Student: The target is a MaoC-like domain-containing protein from Bacteroidota, possibly one domain of it: MNTIQRPKIDDVFTFDFTFTEEEIQLYAKISGDCNPIHVSESYSKDTIFGRCIVHGYYSISIFSKVYGTLLYPEEHILISQNAKYLKPIFTGIEYTSIFTVKEIHPDKNRVLYKNEIFQKETGELKVTGEALLMNRKHYSW

The starting binder is a nanobody, numbered sequentially along its chain: QVQLVESGGGLVQAGGSLRLSCAASGSYSSTDMMGWYRQAPGKQRELVAAIIGKSYTIYADSVKGRFTLSRDNAKNTVYLQMNSLKPEDTAVYYCNVQNEDSYWGQGTQVTVSS

Structure prediction before any mutation:
């Protein structure tokens, strides 16, 4: 019988990623959020950002990929998620998503994670938030 | 609010070592990013090294293998051990903490003579 892995306070998981123009166009169609700030370079050149920005909700979809496929994915259930969008995210730029264990609640099979997106090359924080996850297999002590 | 005080800068010959320290006070979390940036005259400020959480560290390619970042949570202090220093490392070094806001120290000068 293999030992079940369990998170510890301050454990860190990371995932590097880049968004493409094709992904943003597809997300705009799927979500219906075709605001020109996301999809029109001619419009976005005249904004404070100077180019199109990635949809806020799509940027944090990276957290869903990590929790659902990489970080304790078996029976991993999202209970809550918040986010603050501090700086814009662009296509074609490399980012690092970082997941830090903040609280462990074994009586409820839950872990509170801090979720962050940094621009990899500059270290600049773009998005910060917290998520409460449940996992009856891995979050029991 | 977070306040940052850097120390440990100075003049050193190429090949030498320095250890920078940054003491944090005020409201910050040990899970916040804390690290070092540097700015040489006429250049933009650049990331040198950062630590996130207890032990996850990031280094700029130019300093990998020569600089080591460590954290003493009991003293709310990070240390940057800089070995095998080169004249290109000459810059003002700034401590930084990032959470919802970004906090900077006043800077400490590092000068590496050839």
């Amino acid at each position: 019988m293999n030992t079940i892995q369990r998170p510890k306070i301050d454990d860190v998981f990371t995932f590097d990623f880049t968004f493409t123009e094709e992904e943003i166009q597809l997300y705009a169609k799927i979500s219906g959020d075709c605001n020109p700030i996301h999809v029109s370079e001619s419009y976005s050149k005249d904004t404070i950002f100077g180019r199109c920005i990635v949809h806020g909700y799509y940027s944090i979809s990276i957290f869903s990929k990590v929790y659902g496929t990489l970080l304790y994915p078996e029976e991993h259930i999202l209970i809550s998620q918040n986010a603050k969008y501090l700086k814009p995210i662009f296509t074609g730029i490399e980012y690092t998503s970082i997941f830090t264990v903040k609280e462990i609640h074994p009586d409820k099979n839950r872990v509170l994670y801090k979720n962050e997106i940094f621009q990899k090359e500059t270290g600049e924080l773009k998005v910060t938030g917290e998520a409460l996850l449940m996992n009856r297999k891995h979050y029991s002590w | 609010q977070v306040q940052l005080v850097e120390s440990g800068g100075g003049l050193v010959q190429a090949g030498g070592s320095l250890r920078l320290s940054c003491a944090a006070s005020g409201s910050y979390s040990s899970t916040d990013m804390m690290g070092w940036y540097r700015q040489a005259p006429g250049k933009q400020r650049e990331l040198v090294a950062a630590i996130i959480g207890k032990s996850y560290t990031i280094y700029a390619d130019s300093v990998k293998g020569r600089f080591t970042l460590s954290r003493d949570n009991a003293k709310n202090t990070v240390y940057l051990q800089m070995n095998s220093l080169k004249p290109e490392d000459t810059a003002v070094y700034y401590c930084n903490v990032q959470n919802e806001d970004s906090y900077w120290g006043q800077g400490t000068q590092v000068t590496v003579s050839s």

Where do they meet?

Tutor: On the target's strands around Val12, Ile98, Lys114 and Phe118, and the loop from Lys120 to Leu125. The binder uses all three CDRs and some framework. Every structure and change in binding here is computed, not measured.

Student: Does the CDR2 mutation Tyr56Arg disrupt association with the target?

Tutor: Yes, severely, in the prediction. The binder's tyrosine lies against the target's Val12, Thr14 and Ile98. Arginine trades that packing for a salt bridge to Asp16 and comes near the like-charged Lys120, apparently a poor exchange.

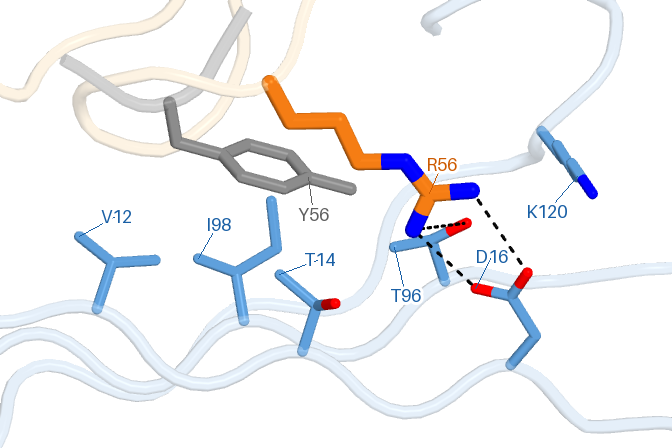
Tyr56Arg, with the old side chain gray, the new one orange, and target residues including Val12, Asp16, Ile98 and Lys120 blue. Throughout, dashed lines are the polar contacts of just the one model drawn; a bond that most other predictions lack is treated as absent in the text.

Student: How does Asp32Glu, in CDR1, affect the favourability of binding?

Tutor: It is predicted to go down. Glutamate keeps the salt bridge to the target's Lys114 and reaches Leu125 and Thr128, but approaches the negative Glu116. The binder's Thr31 also loses its hydrogen bonds to Lys114, so the extra length may unsettle the loop.

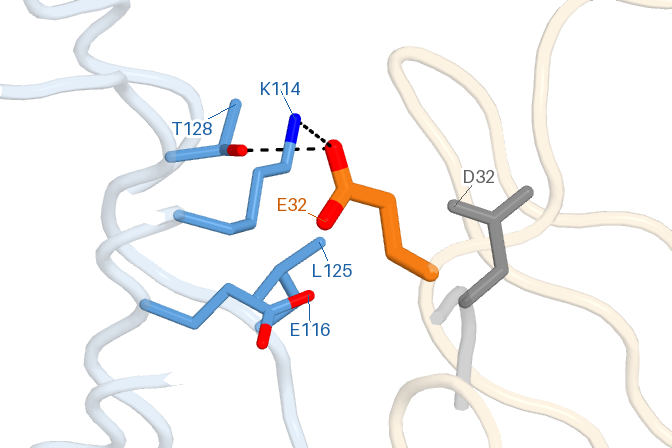
Asp32Glu with the target's Lys114, Glu116, Leu125 and Thr128.

Student: Up, down or flat: what does Tyr56Leu do to binding?

Tutor: Far down, as modelled. Leucine touches the same target residues, Val12, Thr14 and Ile98, so the contacts don't explain it. Perhaps a broad, flat ring covers this surface better than a branched chain.

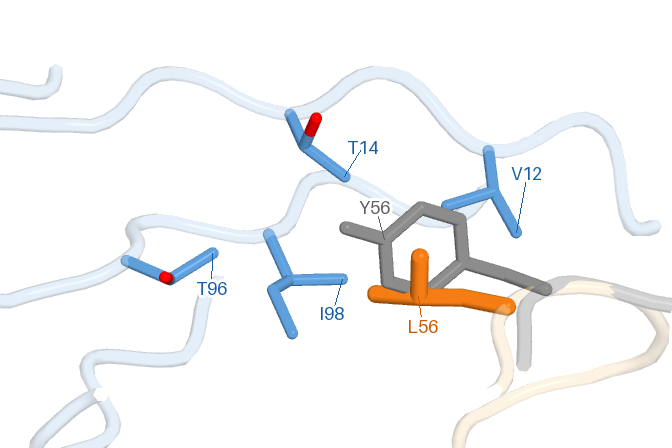
Tyr56Leu with the target's Val12, Thr14, Thr96 and Ile98.

Student: If the running best, still the starting design, acquires Thr31Glu in CDR1, which way would binding move?

Tutor: Sharply downward, most likely. Threonine hydrogen-bonds to the target's Lys114 through both side chain and backbone. Glutamate pairs with Lys102 instead, and the binder's Asp32 loses its own bridge to Lys114. That lysine seems the more valuable partner.

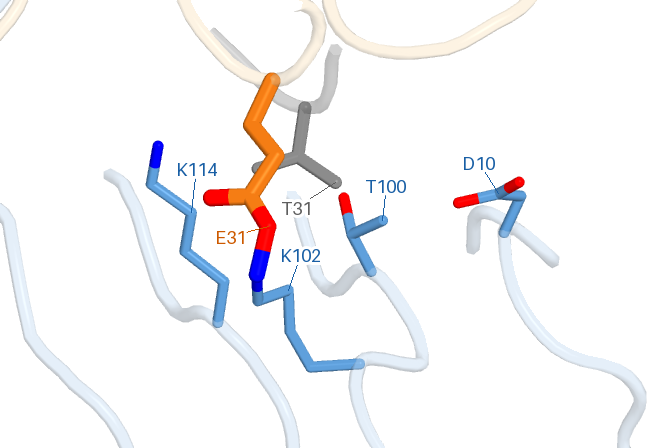
Thr31Glu with the target's Lys102 and Lys114.

Student: Does Ile52Arg, in CDR2, damage the interface?

Tutor: Yes, binding likely suffers. Isoleucine rests on the target's hydrophobic Ile98 and Phe118. Arginine gains a salt bridge to Glu116, but gives up that packing and puts positive charge near Lys114, which probably outweighs the gain.

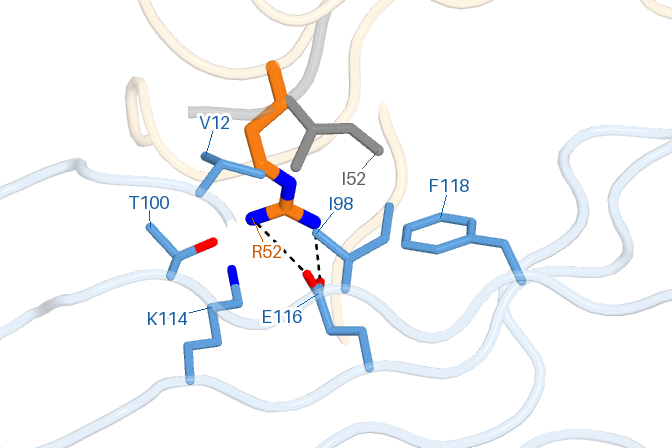
Ile52Arg with the target's Ile98, Lys114, Glu116 and Phe118.

Student: How would you describe the impact of Asp32Gly?

Tutor: Strongly negative, by prediction. With no side chain, glycine only grazes the target's Lys114 and Glu116. The salt bridge disappears, along with the hydrogen bonds from the binder's Thr31 to Lys114.

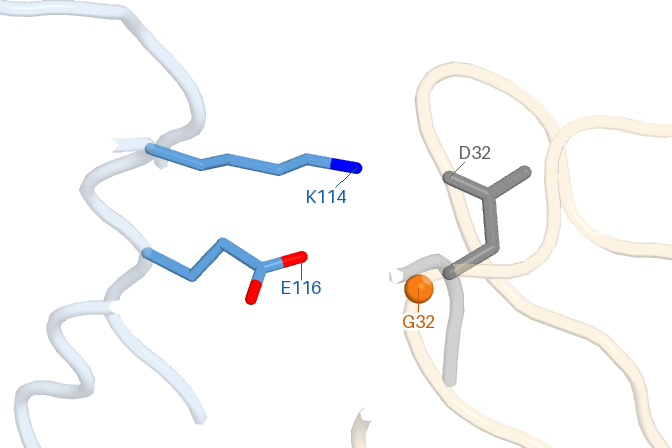
Asp32Gly with the target's Lys114 and Glu116.

Student: Does Asp32Gln disrupt association?

Tutor: Yes, it is expected to weaken greatly. The neutral amide cannot form a salt bridge and hardly meets the target's Lys114, while the binder's Thr31 again lets go of it. Polarity alone seems insufficient.

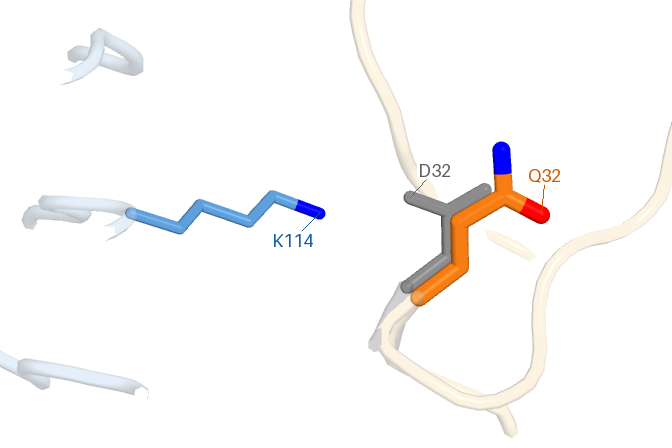
Asp32Gln with the target's Lys114.

Student: What happens to the favourability of binding with Asn99Tyr, in CDR3?

Tutor: The computed favourability falls steeply. Asparagine only brushes the target's Leu86 and Leu125, yet with tyrosine the binder has no reliable placement. The ring may crowd the site or reshape CDR3, but the contacts cannot tell us.

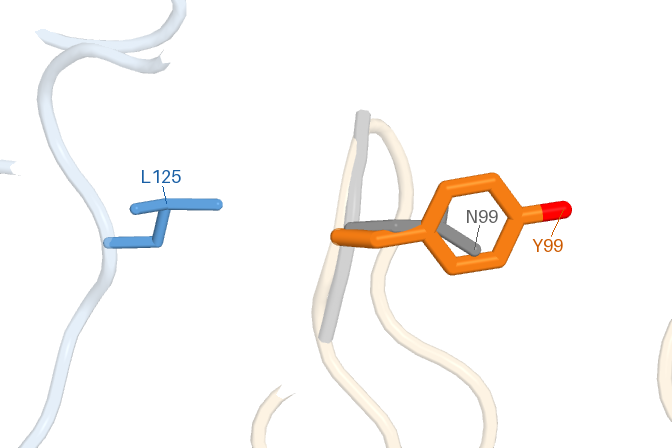
Asn99Tyr with the target's Leu125.

Student: Up, down or flat for its neighbour, Gln98Lys?

Tutor: Down by a lot, in the model. Glutamine hydrogen-bonds to the backbone of the target's Gly123 and Leu125, and leans on Leu125. Lysine just skims that loop. An amide can both donate and accept hydrogen bonds, which probably suits exposed backbone better.

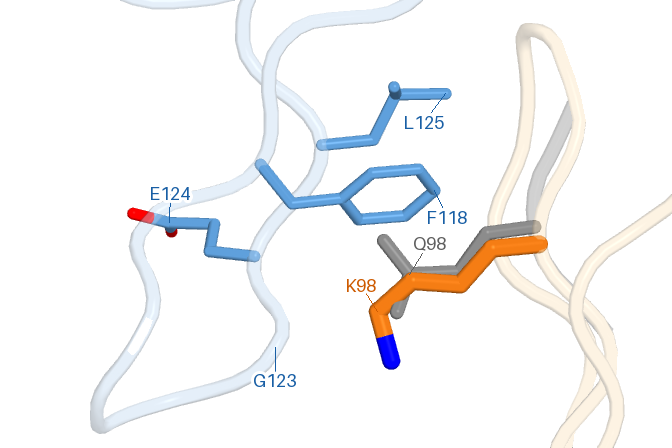
Gln98Lys with the target's Phe118, Gly123, Glu124 and Leu125.

Student: Suppose the running best acquires Tyr56Asn. Where would binding go?

Tutor: Far downward, most likely. Tyrosine's cover of the target's Val12, Thr14 and Ile98 gives way to an uncertain binding pose. With arginine and leucine also faring badly, this suggests a need for the aromatic ring.

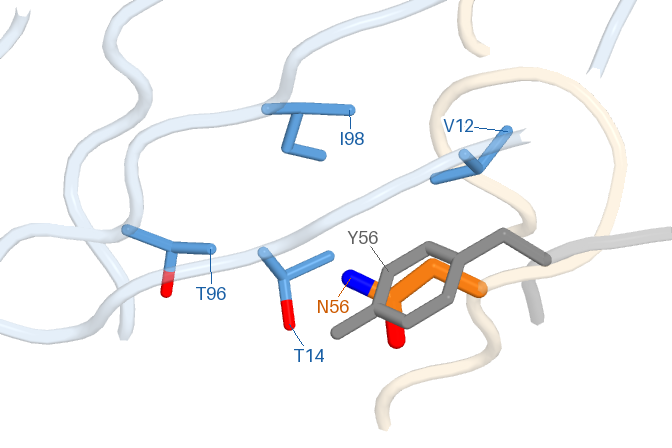
Tyr56Asn with the target's Val12, Thr14, Thr96 and Ile98.

Student: Would Ile52Leu damage the interface?

Tutor: No, it likely benefits binding, and this trial becomes the running best. Leucine keeps the packing on the target's Ile98 and Phe118, while the binder's Tyr56 loses touch with Val12. Those contacts don't explain the gain, though leucine's different branching may fit the hydrophobic patch better.

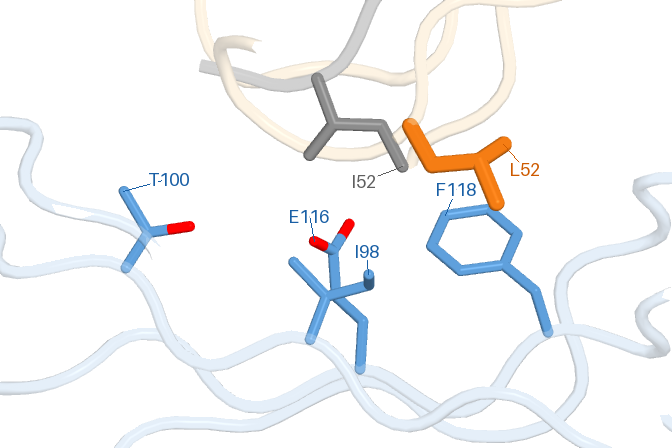
Ile52Leu with the target's Ile98, Thr100, Glu116 and Phe118.

Student: With Leu52 in place, what is the impact of Gly53Asn next door?

Tutor: Negative, most likely. Glycine makes only glancing contact with the target's Ile98, Thr100 and Glu116. Asparagine adds packing on Val12 and a hydrogen bond to Thr100, so the cost presumably lies elsewhere, perhaps in a CDR2 turn that needs glycine's flexibility.

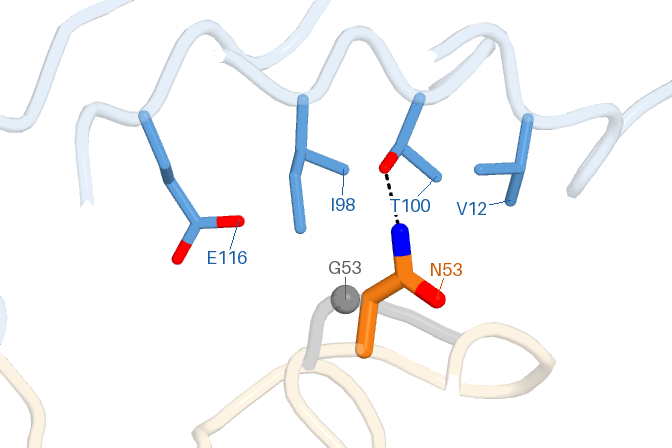
Gly53Asn with the target's Val12, Ile98, Thr100 and Glu116.

Student: Does Asp32Leu disrupt association?

Tutor: Yes, the prediction is weaker association. Leucine swaps the bridge to the target's Lys114 for packing on Leu125 and Thr128. The binder's Glu100 picks up Leu86, but its Gln98 stops packing on Leu125 and Thr31 releases Lys114. Every replacement for Asp32 costs those Thr31 bonds, suggesting that aspartate helps position its neighbour.

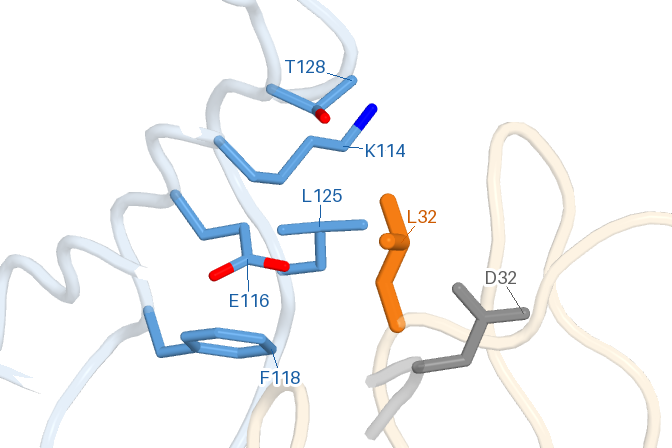
Asp32Leu with the target's Lys114, Leu125 and Thr128.

Student: How is the favourability of binding affected by Lys54Pro, in CDR2?

Tutor: It goes up in the prediction, so Pro54 joins Leu52 in the running best. Lysine's salt bridge to the target's Asp10 is lost, but proline still touches Asp10 and also nestles against Val12 and Thr100. Compact packing, perhaps with a stiffer loop, seems worth more than an exposed charge pair.

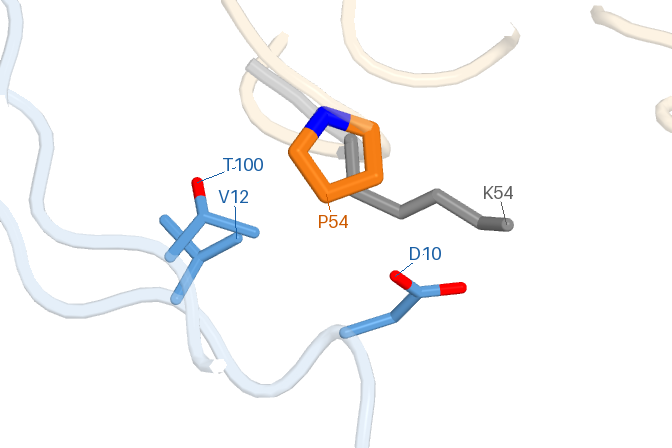
Lys54Pro with the target's Asp10, Val12 and Thr100.

Student: Is binding up, down or flat with Asp101Gly, in CDR3?

Tutor: Predicted to be far down. Aspartate has no lasting contact with the target, yet the glycine variant finds no convincing pose. Contacts offer no explanation; glycine might loosen the loop that presents the binder's Gln98 and Glu100.

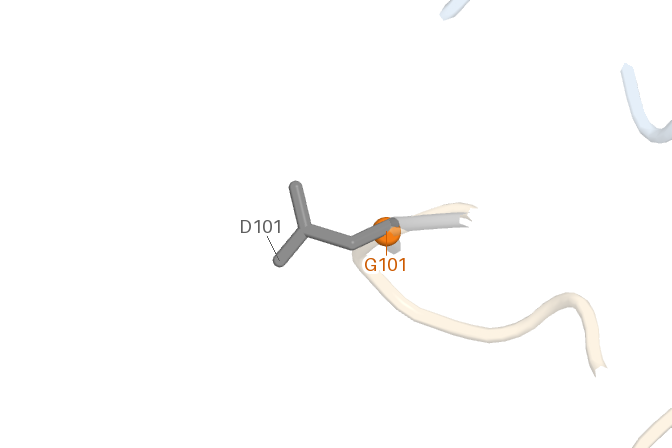
Asp101Gly laid onto the earlier design's pose, with no target residue close enough to draw.

Student: If the running best takes on Met33Ser, beside CDR1's Asp32, which way would binding move?

Tutor: Probably nowhere; it stays about flat, and methionine is retained. Both side chains touch the target's Phe118. The binder's Gln98 gains packing on Glu124 while its Pro54 loses Asp10. Methionine's bulk appears dispensable.

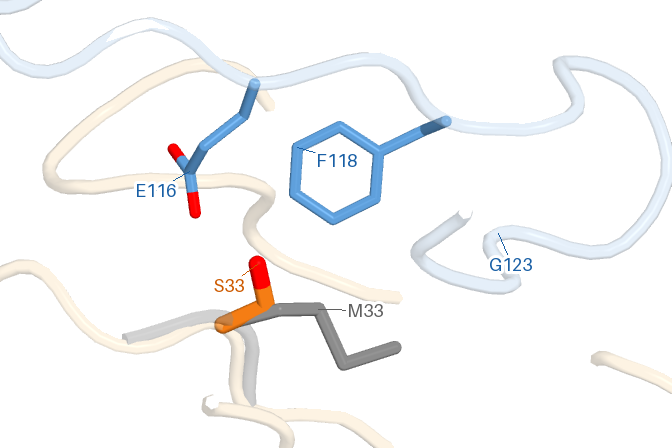
Met33Ser with the target's Glu116, Phe118 and Gly123.

Student: Can you tell me whether Gln98Glu damages the interface?

Tutor: Yes, binding likely suffers badly. Glutamate loses the hydrogen bonds to the backbone of the target's Gly123 and Leu125, and only flanks Lys87 and Leu125. It has glutamine's shape but cannot donate hydrogen bonds. As with lysine, a charged tip seems no substitute for the amide.

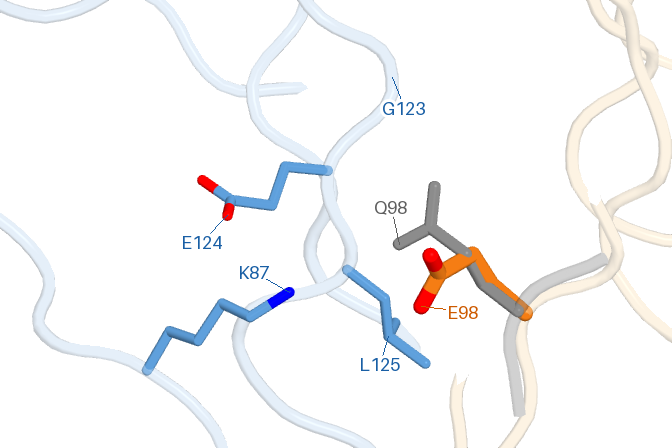
Gln98Glu with the target's Lys87, Gly123, Glu124 and Leu125.

Student: Which design is best overall?

Tutor: The one carrying Ile52Leu and Lys54Pro, with a confidently modelled interface and far better predicted binding than the start: QVQLVESGGGLVQAGGSLRLSCAASGSYSSTDMMGWYRQAPGKQRELVAAILGPSYTIYADSVKGRFTLSRDNAKNTVYLQMNSLKPEDTAVYYCNVQNEDSYWGQGTQVTVSS

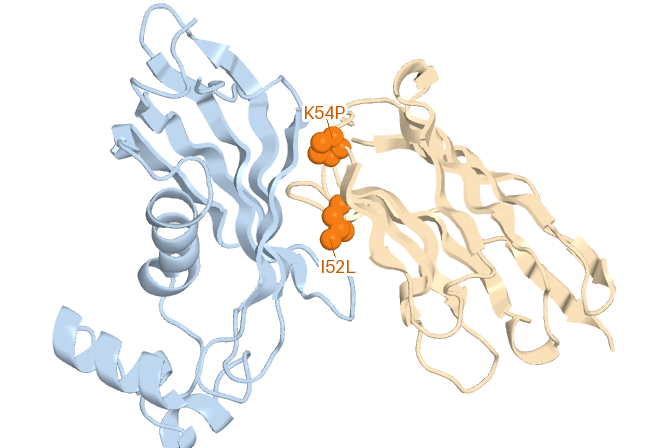
The final complex, with the target pale blue, the binder pale orange, and the changed side chains Leu52 and Pro54 as orange spheres.

Student: So what does this target want from a binder?

Tutor: The predictions favor close packing from CDR2: Leu52 on the target's Ile98 and Phe118, Pro54 on Asp10, Val12 and Thr100, and aromatic Tyr56 across Thr14, Thr96 and Ile98. They also favor precise polar partners: the binder's Thr31 and short, acidic Asp32 at the target's Lys114, and Gln98's neutral amide against the backbone of Gly123 and Leu125.

The binder's Tyr37 and Leu47 meet the target's Thr122, and its Glu100 pairs with Lys84, though no trial tests them. Position 33 tolerates serine.

The predictions argue against trading packing or the Lys114 bonds for new salt bridges, putting charge at position 98, and assuming that the binder's Gly53, Asn99 and Asp101 are free to change because they scarcely meet the target.